Researcher: How does a small helical protein grip a surface that mixes charged arginines with histidines and only a few greasy spots? The target is a DUF2218 domain-containing protein from Kribbella.

Target sequence: MPALEAHVETPRADRYRSQLTSHLSHGPGGLQVVSESADELVVDLGTATWTIRSTPDHLILHLEADDPGALEQQSTRVAHRVEQLGRRDSLAVVWAAVG

Starting binder: SEEEEEEEIEKELKKLFMKFLNRLEKVLDKDSRRLIRYLKKEVEKMDAEDLIDQVLYVLDAYKDEGEVFSEKEVKEAAKLIKKLEKRINR

Predicted complex (target, then binder):
């Protein structure tokens, strides 16, 4: 299954993951939180599955989809959301292929 | 005192942010309004770091929503954010 992963260095990863949880739980329809734990959030985007993990110094984004086109589309969309939320720290999402 | 100044800056930024959120609530569709209403409920609980993040997010995410944000108000928000950041990072 095609997948992309990004490791975003930040000392505020837990805070960003928590803010994403709040935004996705209360945002426009079509997105569904599948699971939530102390350091991991899993989101169903319909055409892709988005996993957000936080460590003390990294926000780790994993995105997987059956269709490579959907993977690329969703990767741009979710990166933009993270970068918007992390403007204070100038967060930048750089995707790498998994495998 | 430094604590009183930080509290005053936060209070002013929260007031301005609430003004933005109220305007957005009037112009956004029902699905988009859900997040705005949630943020309005959370503003008073936000610490300085959360407040800065949410204000910057809202200004960028909804920058195309007509005239919800005046240039003067955006500059005022930026000034308050700068002041608050200096106090957080000391």
């Amino acid at each position: 299954m095609p997948a992309l992963e990004a490791h975003v260095e930040t000392p505020r990863a837990d805070r960003y993951r928590s803010q994403l949880t709040s935004h996705l739980s209360h945002g426009p329809g079509g997105l569904q939180v599948v699971s939530e734990s102390a350091d991991e959030l899993v989101v169903d985007l319909g055409t892709a599955t988005w996993t957000i993990r936080s460590t003390p110094d990294h926000l780790i984004l994993h995105l997987e989809a059956d269709d490579p086109g959907a993977l690329e589309q969703q990767s741009t969309r979710v990166a933009h959301r993270v970068e918007q939320l992390g403007r204070r720290d100038s967060l930048a999402v750089v995707w790498a292929a998994v495998g | 005192s430094e604590e009183e100044e930080e509290e005053e800056i936060e209070k002013e930024l929260k007031k301005l942010f609430m003004k933005f959120l109220n305007r957005l609530e009037k112009v956004l569709d029902k699905d988009s309004r859900r997040l705005i209403r949630y943020l309005k409920k959370e503003v008073e609980k936000m610490d300085a770091e959360d407040l800065i993040d949410q204000v910057l997010y809202v200004l960028d995410a909804y920058k195309d929503e007509g005239e919800v944000f005046s240039e003067k108000e955006v500059k005022e928000a930026a000034k308050l954010i700068k002041k608050l950041e200096k106090r957080i990072n000391r």

Modeller: Binder helix 2 lies against the target's S22, H23, H26 and the G27–P28 loop. Helix 3 meets R15, Q19, H23, Q84, L85, R87 and R88, and helix 4 also reaches R88. All structures and effects of sequence changes here are inferred from predictions, not measured.

Researcher: The first trial is D50R/E85R. Binder D50 pairs with target R15 and hydrogen-bonds to Q19, while E85 pairs with R88. How do you rate it?

Modeller: Harmful, the prediction says. R50 only grazes R15, and R85 rests against R88. Two salt bridges give way to like charges, a probable cause.

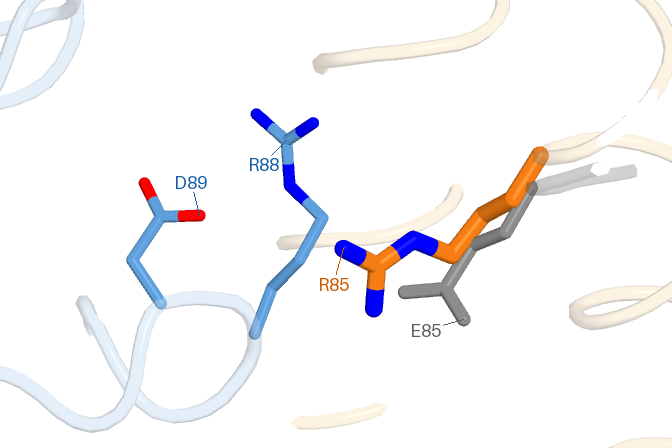
E85R near target R88 and D89, with the old side chain gray, the new one orange and target residues blue. Throughout, dashed lines are the polar contacts of just the one model drawn; the description keeps to bonds found in a majority of the models.

Researcher: Binder Y38 lies against target S22 and H26, hydrogen-bonding to S22. Would ordering Y38H/D50W, which also replaces the acid facing R15, give me a better binder?

Modeller: No, a far worse one is predicted, with no reliable pose. Shortening the ring and losing the acid could both contribute.

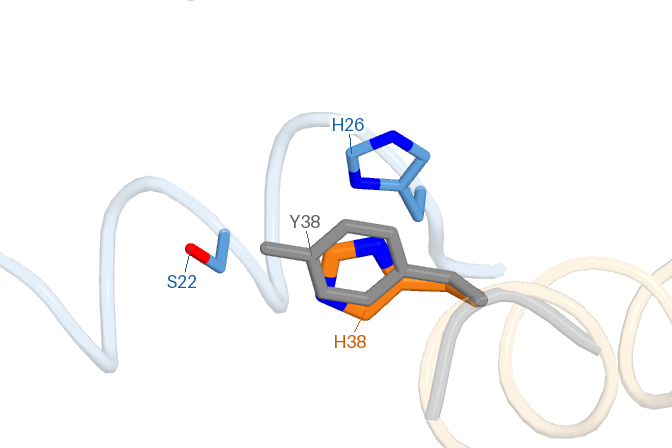
Y38H laid onto the earlier pose, with target S22 and H26.

Researcher: Binder E49 bridges target R15 and R88, and L56 leans on R88. Is E49A/L56K predicted to strengthen or weaken binding?

Modeller: To weaken it greatly, leaving the placement uncertain. Removing an acid and adding a lysine plausibly both suit these arginines poorly.

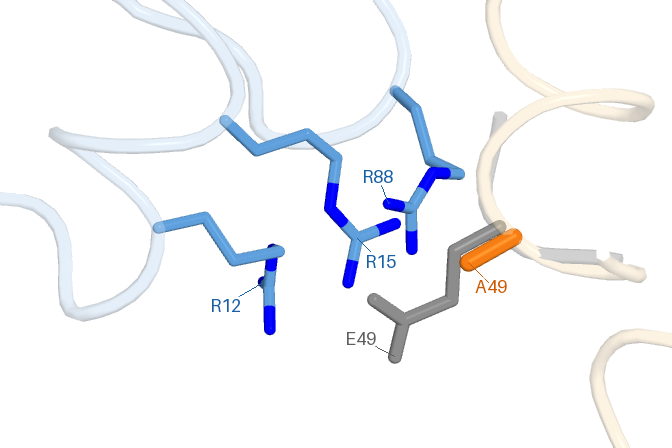
E49A with target R12, R15 and R88.

Researcher: Binder R34 touches target H26 and bonds to the G27 backbone. Y57 covers H23, Q84 and L85. How does R34H/Y57Q alter recognition?

Modeller: Predicted recognition worsens sharply, and no convincing complex forms. Glutamine lacks tyrosine's broad face, though the shorter side chain at 34 may also matter.

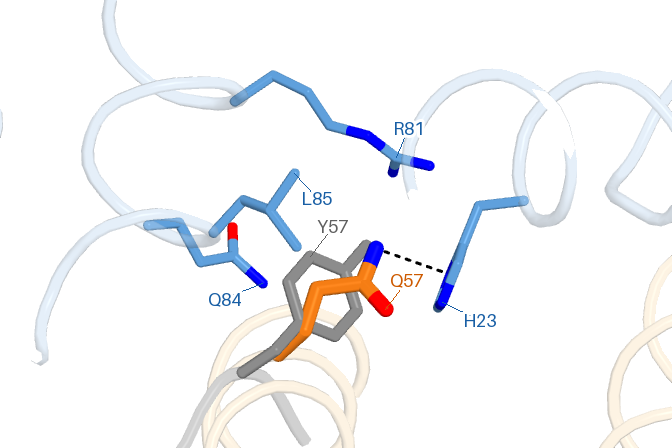
Y57Q with target H23, R81, Q84 and L85.

Researcher: Rate L35F/L39F/E49K. Binder L35 contacts target H23 and H26, with a backbone hydrogen bond to H26. L39 skims H23, and E49 holds two arginines.

Modeller: Very harmful in the prediction, with no dependable pose. Charge reversal at 49 is a natural suspect, but crowding by the rings is also possible.

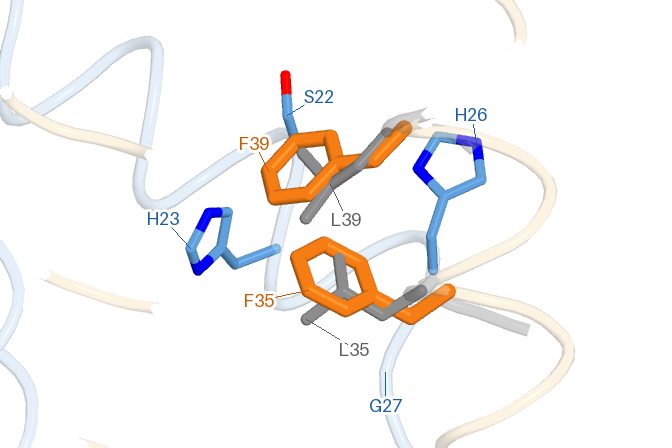
L35F and L39F laid onto the earlier pose, with target S22, H23, H26 and G27.

Researcher: Binder D31 sits against target P28, and L56 against R88. Would D31E/L56R be a better binder to order?

Modeller: No, it is predicted to be much worse. E31 still meets P28, but R56 hardly reaches R87 and R88. Binder Q54 loses its bond to Q19, and D60 its packing on R87. Repulsion among arginines may be responsible.

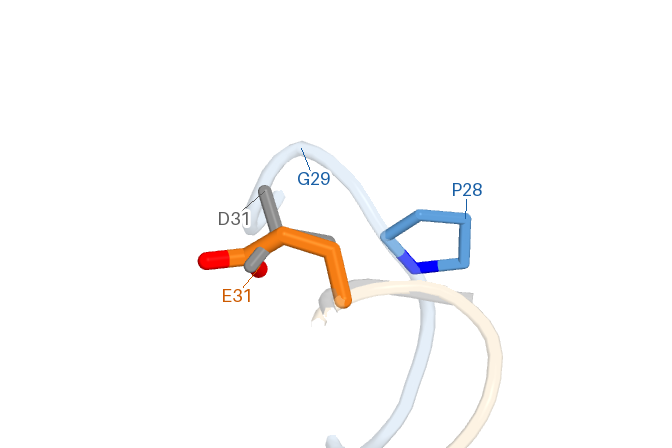
D31E with target P28 and G29.

Researcher: Binder D50 and D53 both hydrogen-bond to target Q19, and D50 pairs with R15. Does D50K/D53S strengthen or weaken binding?

Modeller: Predicted binding weakens severely, and the pose becomes unreliable. Two acids go and a positive charge arrives beside R15, probably a poor match.

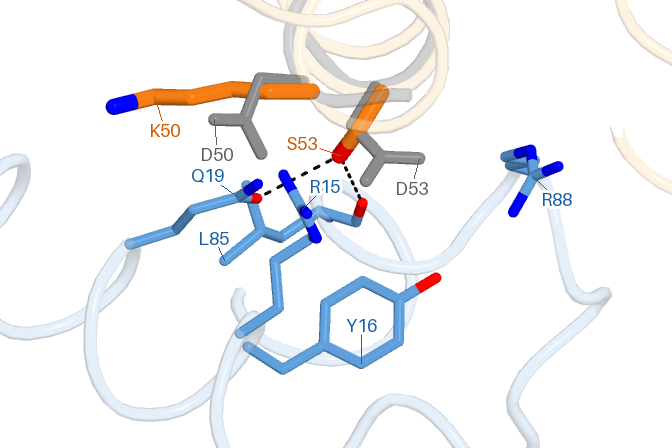
D53S and D50K with target R15, Y16, Q19, L85 and R88.

Researcher: L39I/E49N/D60G changes the light contact with target H23, the acid between R15 and R88, and binder D60, which bonds to Q84 and pairs with R87. What happens to recognition?

Modeller: It is computed to worsen greatly, with no trustworthy arrangement. Neither new residue at 49 or 60 can form a salt bridge, and glycine may loosen the helix.

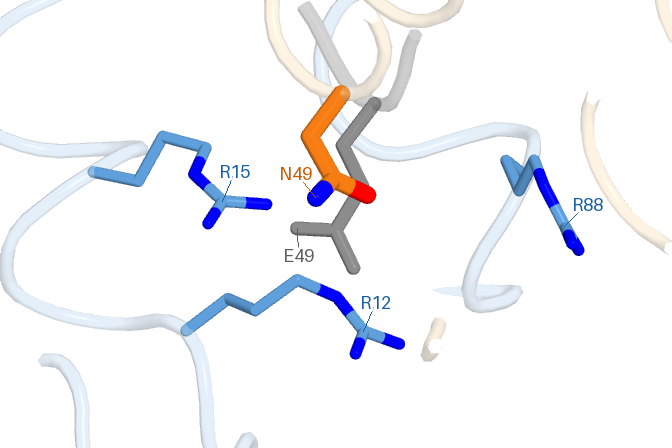
E49N with target R12, R15 and R88.

Researcher: How do you rate Y57F/E85Y, changing the ring over target H23, Q84 and L85, and an acid paired with R88?

Modeller: Neutral, most likely, so the working design stays the starting one. F57 keeps those contacts and adds R81, while Y85 lies against R88. The hydroxyl at 57 and charge at 85 seem dispensable, unless the effects cancel.

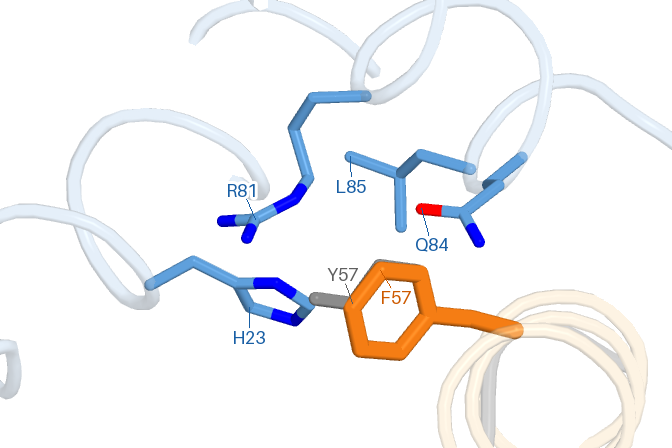
Y57F with target H23, R81, Q84 and L85.

Researcher: Binder E8, in helix 1, has no lasting target contact, while E85 pairs with R88. Would ordering E8I/E85I get me a better binder?

Modeller: Yes, by prediction, and both swaps enter the working design. I85 packs against R88, perhaps using the arginine's hydrocarbon stem. I8 still makes no regular contact, so the contacts can't explain any share it has.

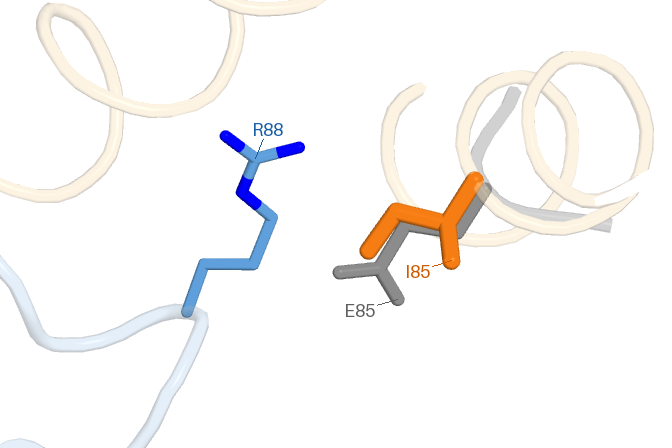
E85I with target R88.

Researcher: D31Q/Y38N replaces the binder's contact with target P28 and its ring against S22 and H26. Stronger or weaker?

Modeller: Much weaker is the prediction, without a settled pose. Asparagine is probably too short to replace the ring, though Q31 may contribute.

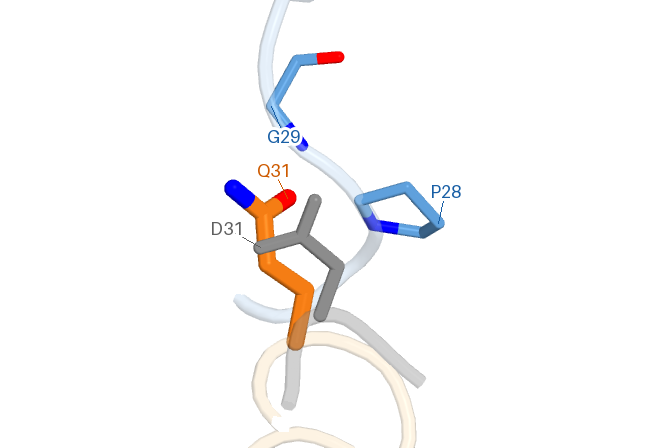
D31Q laid onto the earlier pose, with target P28 and G29.

Researcher: In the working design, L35 meets target H23 and H26, D53 bonds to Q19 and pairs with R88, and Q54 bonds to H23. How does L35F/D53I/Q54N alter recognition?

Modeller: Predicted recognition improves, and all three are carried forward. F35 spans H23, H26 and G27, I53 nestles against R15, Y16 and L85, and N54 bonds to both Q19 and H23. Binder E49 loses its R15 salt bridge and R88 packing. Added nonpolar contact may outweigh that, though no swap is isolated. F35 was also in a variant that fared badly, so its companions matter.

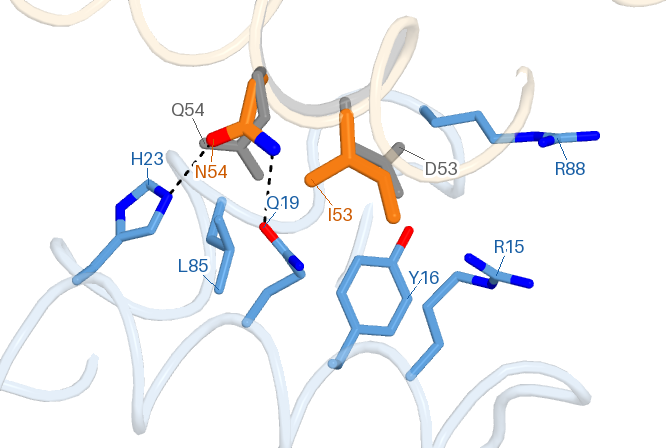
D53I and Q54N with target R15, Y16, Q19, H23, L85 and R88.

Researcher: Binder D31 still meets target P28, and R34 now just brushes H26 and G27. Your rating for D31E/R34Y?

Modeller: Harmful, as modelled. E31 keeps P28 and Y34 rests on H26, so the contacts don't explain the decline.

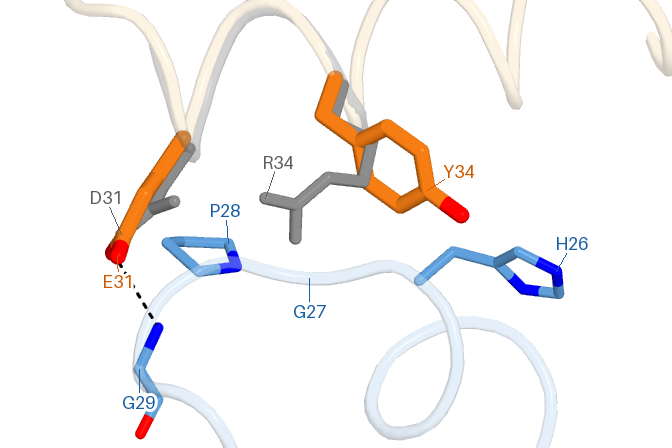
D31E and R34Y with target H26, G27, P28 and G29.

Researcher: Y38W/N54S changes the ring bonded to target S22 and the amide bonded to Q19 and H23. Is that a better binder to order?

Modeller: No, a worse one is expected. W38 keeps the packing but bonds to H26 instead of S22, and S54 scarcely reaches Q19. Binder E49, I53 and D60 gain contacts with R12, R88 and R87 respectively, but these may not repay the lost bonds.

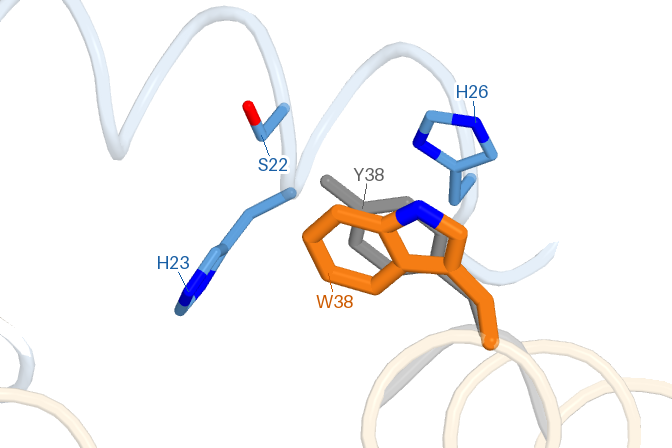
Y38W with target S22, H23 and H26.

Researcher: Binder F35 and Y38 both press on target H26, while E49 touches R15 and pairs with R88. Does F35H/Y38H/E49N strengthen or weaken binding?

Modeller: It is predicted to weaken it drastically, with no clear pose. Smaller, more polar rings and a missing acid are all plausible causes.

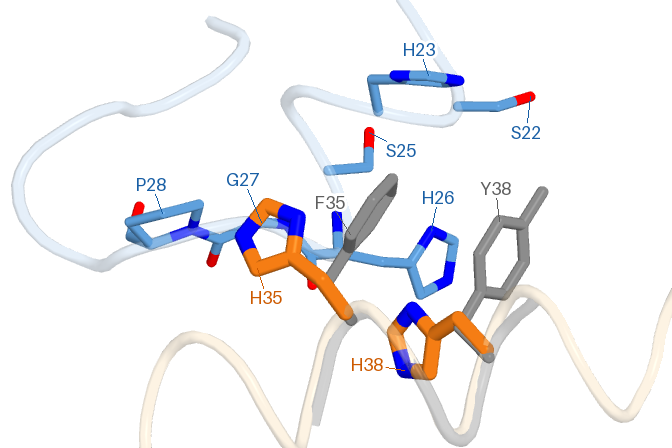
F35H and Y38H laid onto the earlier pose, with target S22, H23, H26 and G27.

Researcher: F35L/Y38Q/Y57I replaces the three binder rings around target H23 and H26. How does recognition change?

Modeller: It deteriorates badly in the prediction, leaving no credible pose. Leucine served at 35 in the starting design, which casts more suspicion on 38 and 57.

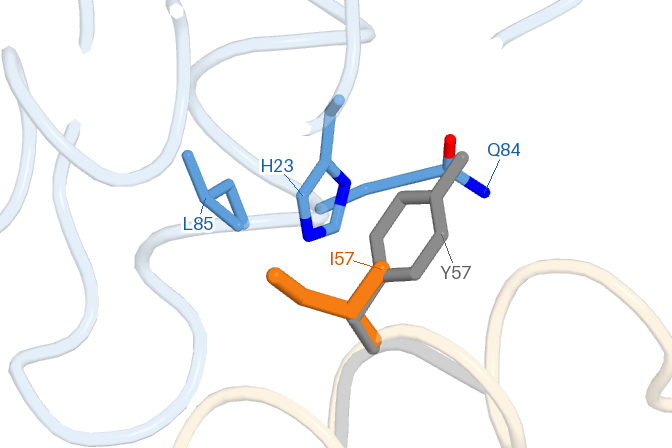
Y57I laid onto the earlier pose, with target H23, Q84 and L85.

Researcher: Rate F35V/N54D. Binder F35 covers target H23, H26 and G27, and N54 bonds to Q19 and H23.

Modeller: Very harmful, most likely, as no pose is predicted with assurance. Valine may leave a gap, and aspartate cannot donate hydrogen bonds as asparagine does.

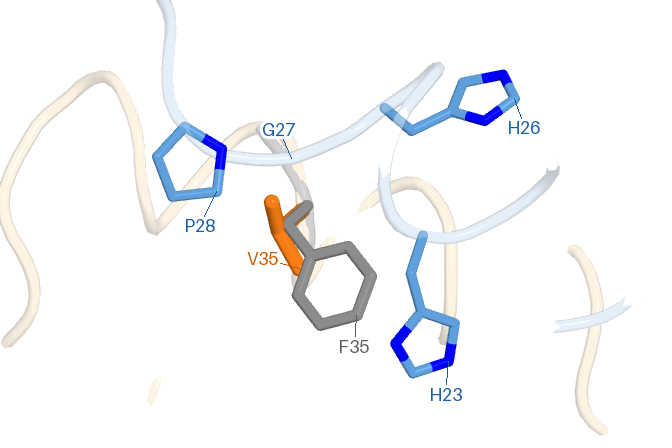
F35V laid onto the earlier pose, with target H23, H26, G27 and P28.

Researcher: Binder S32, in helix 2, has no consistent target contact, and N89, in helix 4, only grazes R88. Would ordering S32H/N89D improve my binder?

Modeller: Yes, a better binder is predicted, and it becomes the working design. H32 packs against P28, and D89 forms a salt bridge with R88. Either or both may help, by extending the interface at its edges.

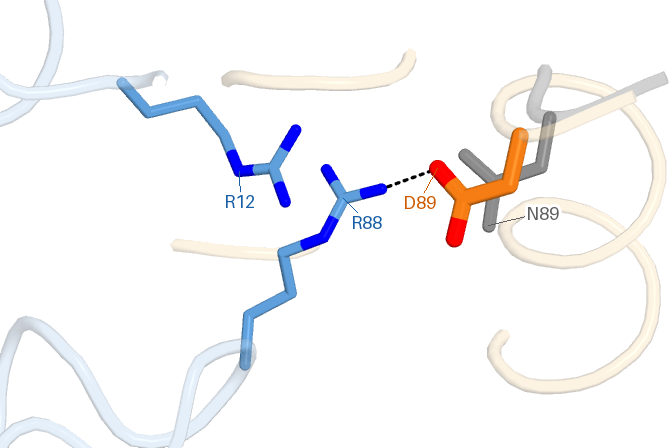
N89D with target R12 and R88.

Researcher: D31S/D50Y changes a contact with target P28 and the acid engaging R15 and Q19. Does binding strengthen or weaken?

Modeller: Predicted binding weakens greatly. S31 keeps P28, while Y50 touches R15 and Q19 without the salt bridge or hydrogen bond, a likely cost. Binder I53 loses R15, and extra arginine contacts from E49 and D60 evidently don't compensate.

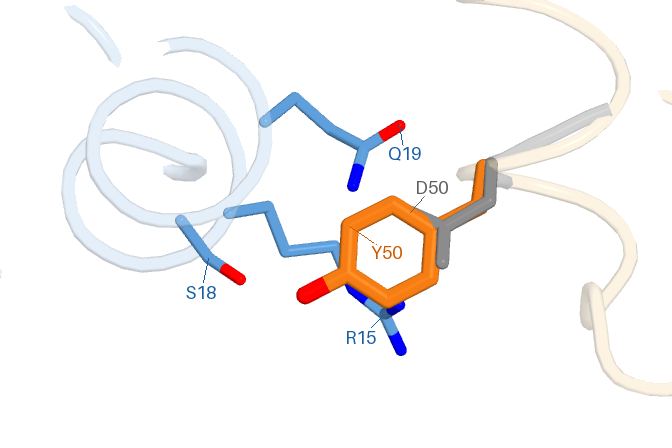
D50Y with target R15, S18 and Q19.

Researcher: Which design is best overall, and what does this target want?

Modeller: The one carrying E8I/S32H/L35F/D53I/Q54N/E85I/N89D, predicted to be far better than the start, with a confidently modelled interface.

Final binder: SEEEEEEIIEKELKKLFMKFLNRLEKVLDKDHRRFIRYLKKEVEKMDAEDLIINVLYVLDAYKDEGEVFSEKEVKEAAKLIKKLIKRIDR

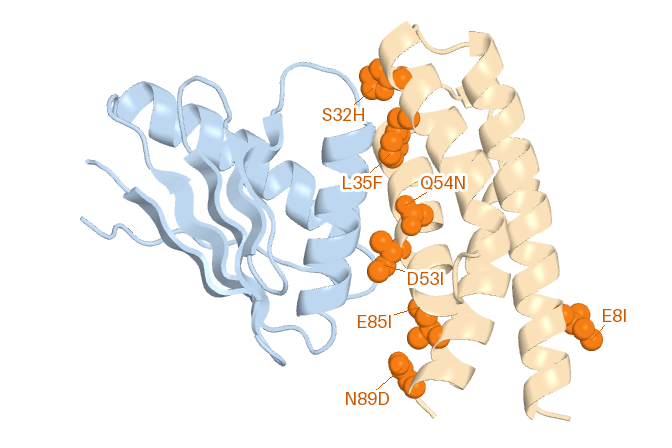
The final complex, with the target pale blue, the binder pale orange and side chains changed from the start as orange spheres.

The predictions favor binder acids at 49, 50, 60 and 89, facing target R15, R87 and R88, with nonpolar packing from I53, L56 and I85 alongside. Around the target's histidines they favor F35, Y38 and either tyrosine or phenylalanine at 57, with N54 bonding to Q19 and H23. D31, H32 and R34 cover the G27–P28 loop.

They disfavor new positive charges near the arginines, removing the acids at 49, 50 or 60, and smaller side chains at 35, 38 or 57. Because swaps always came in groups, each single-position preference remains an inference.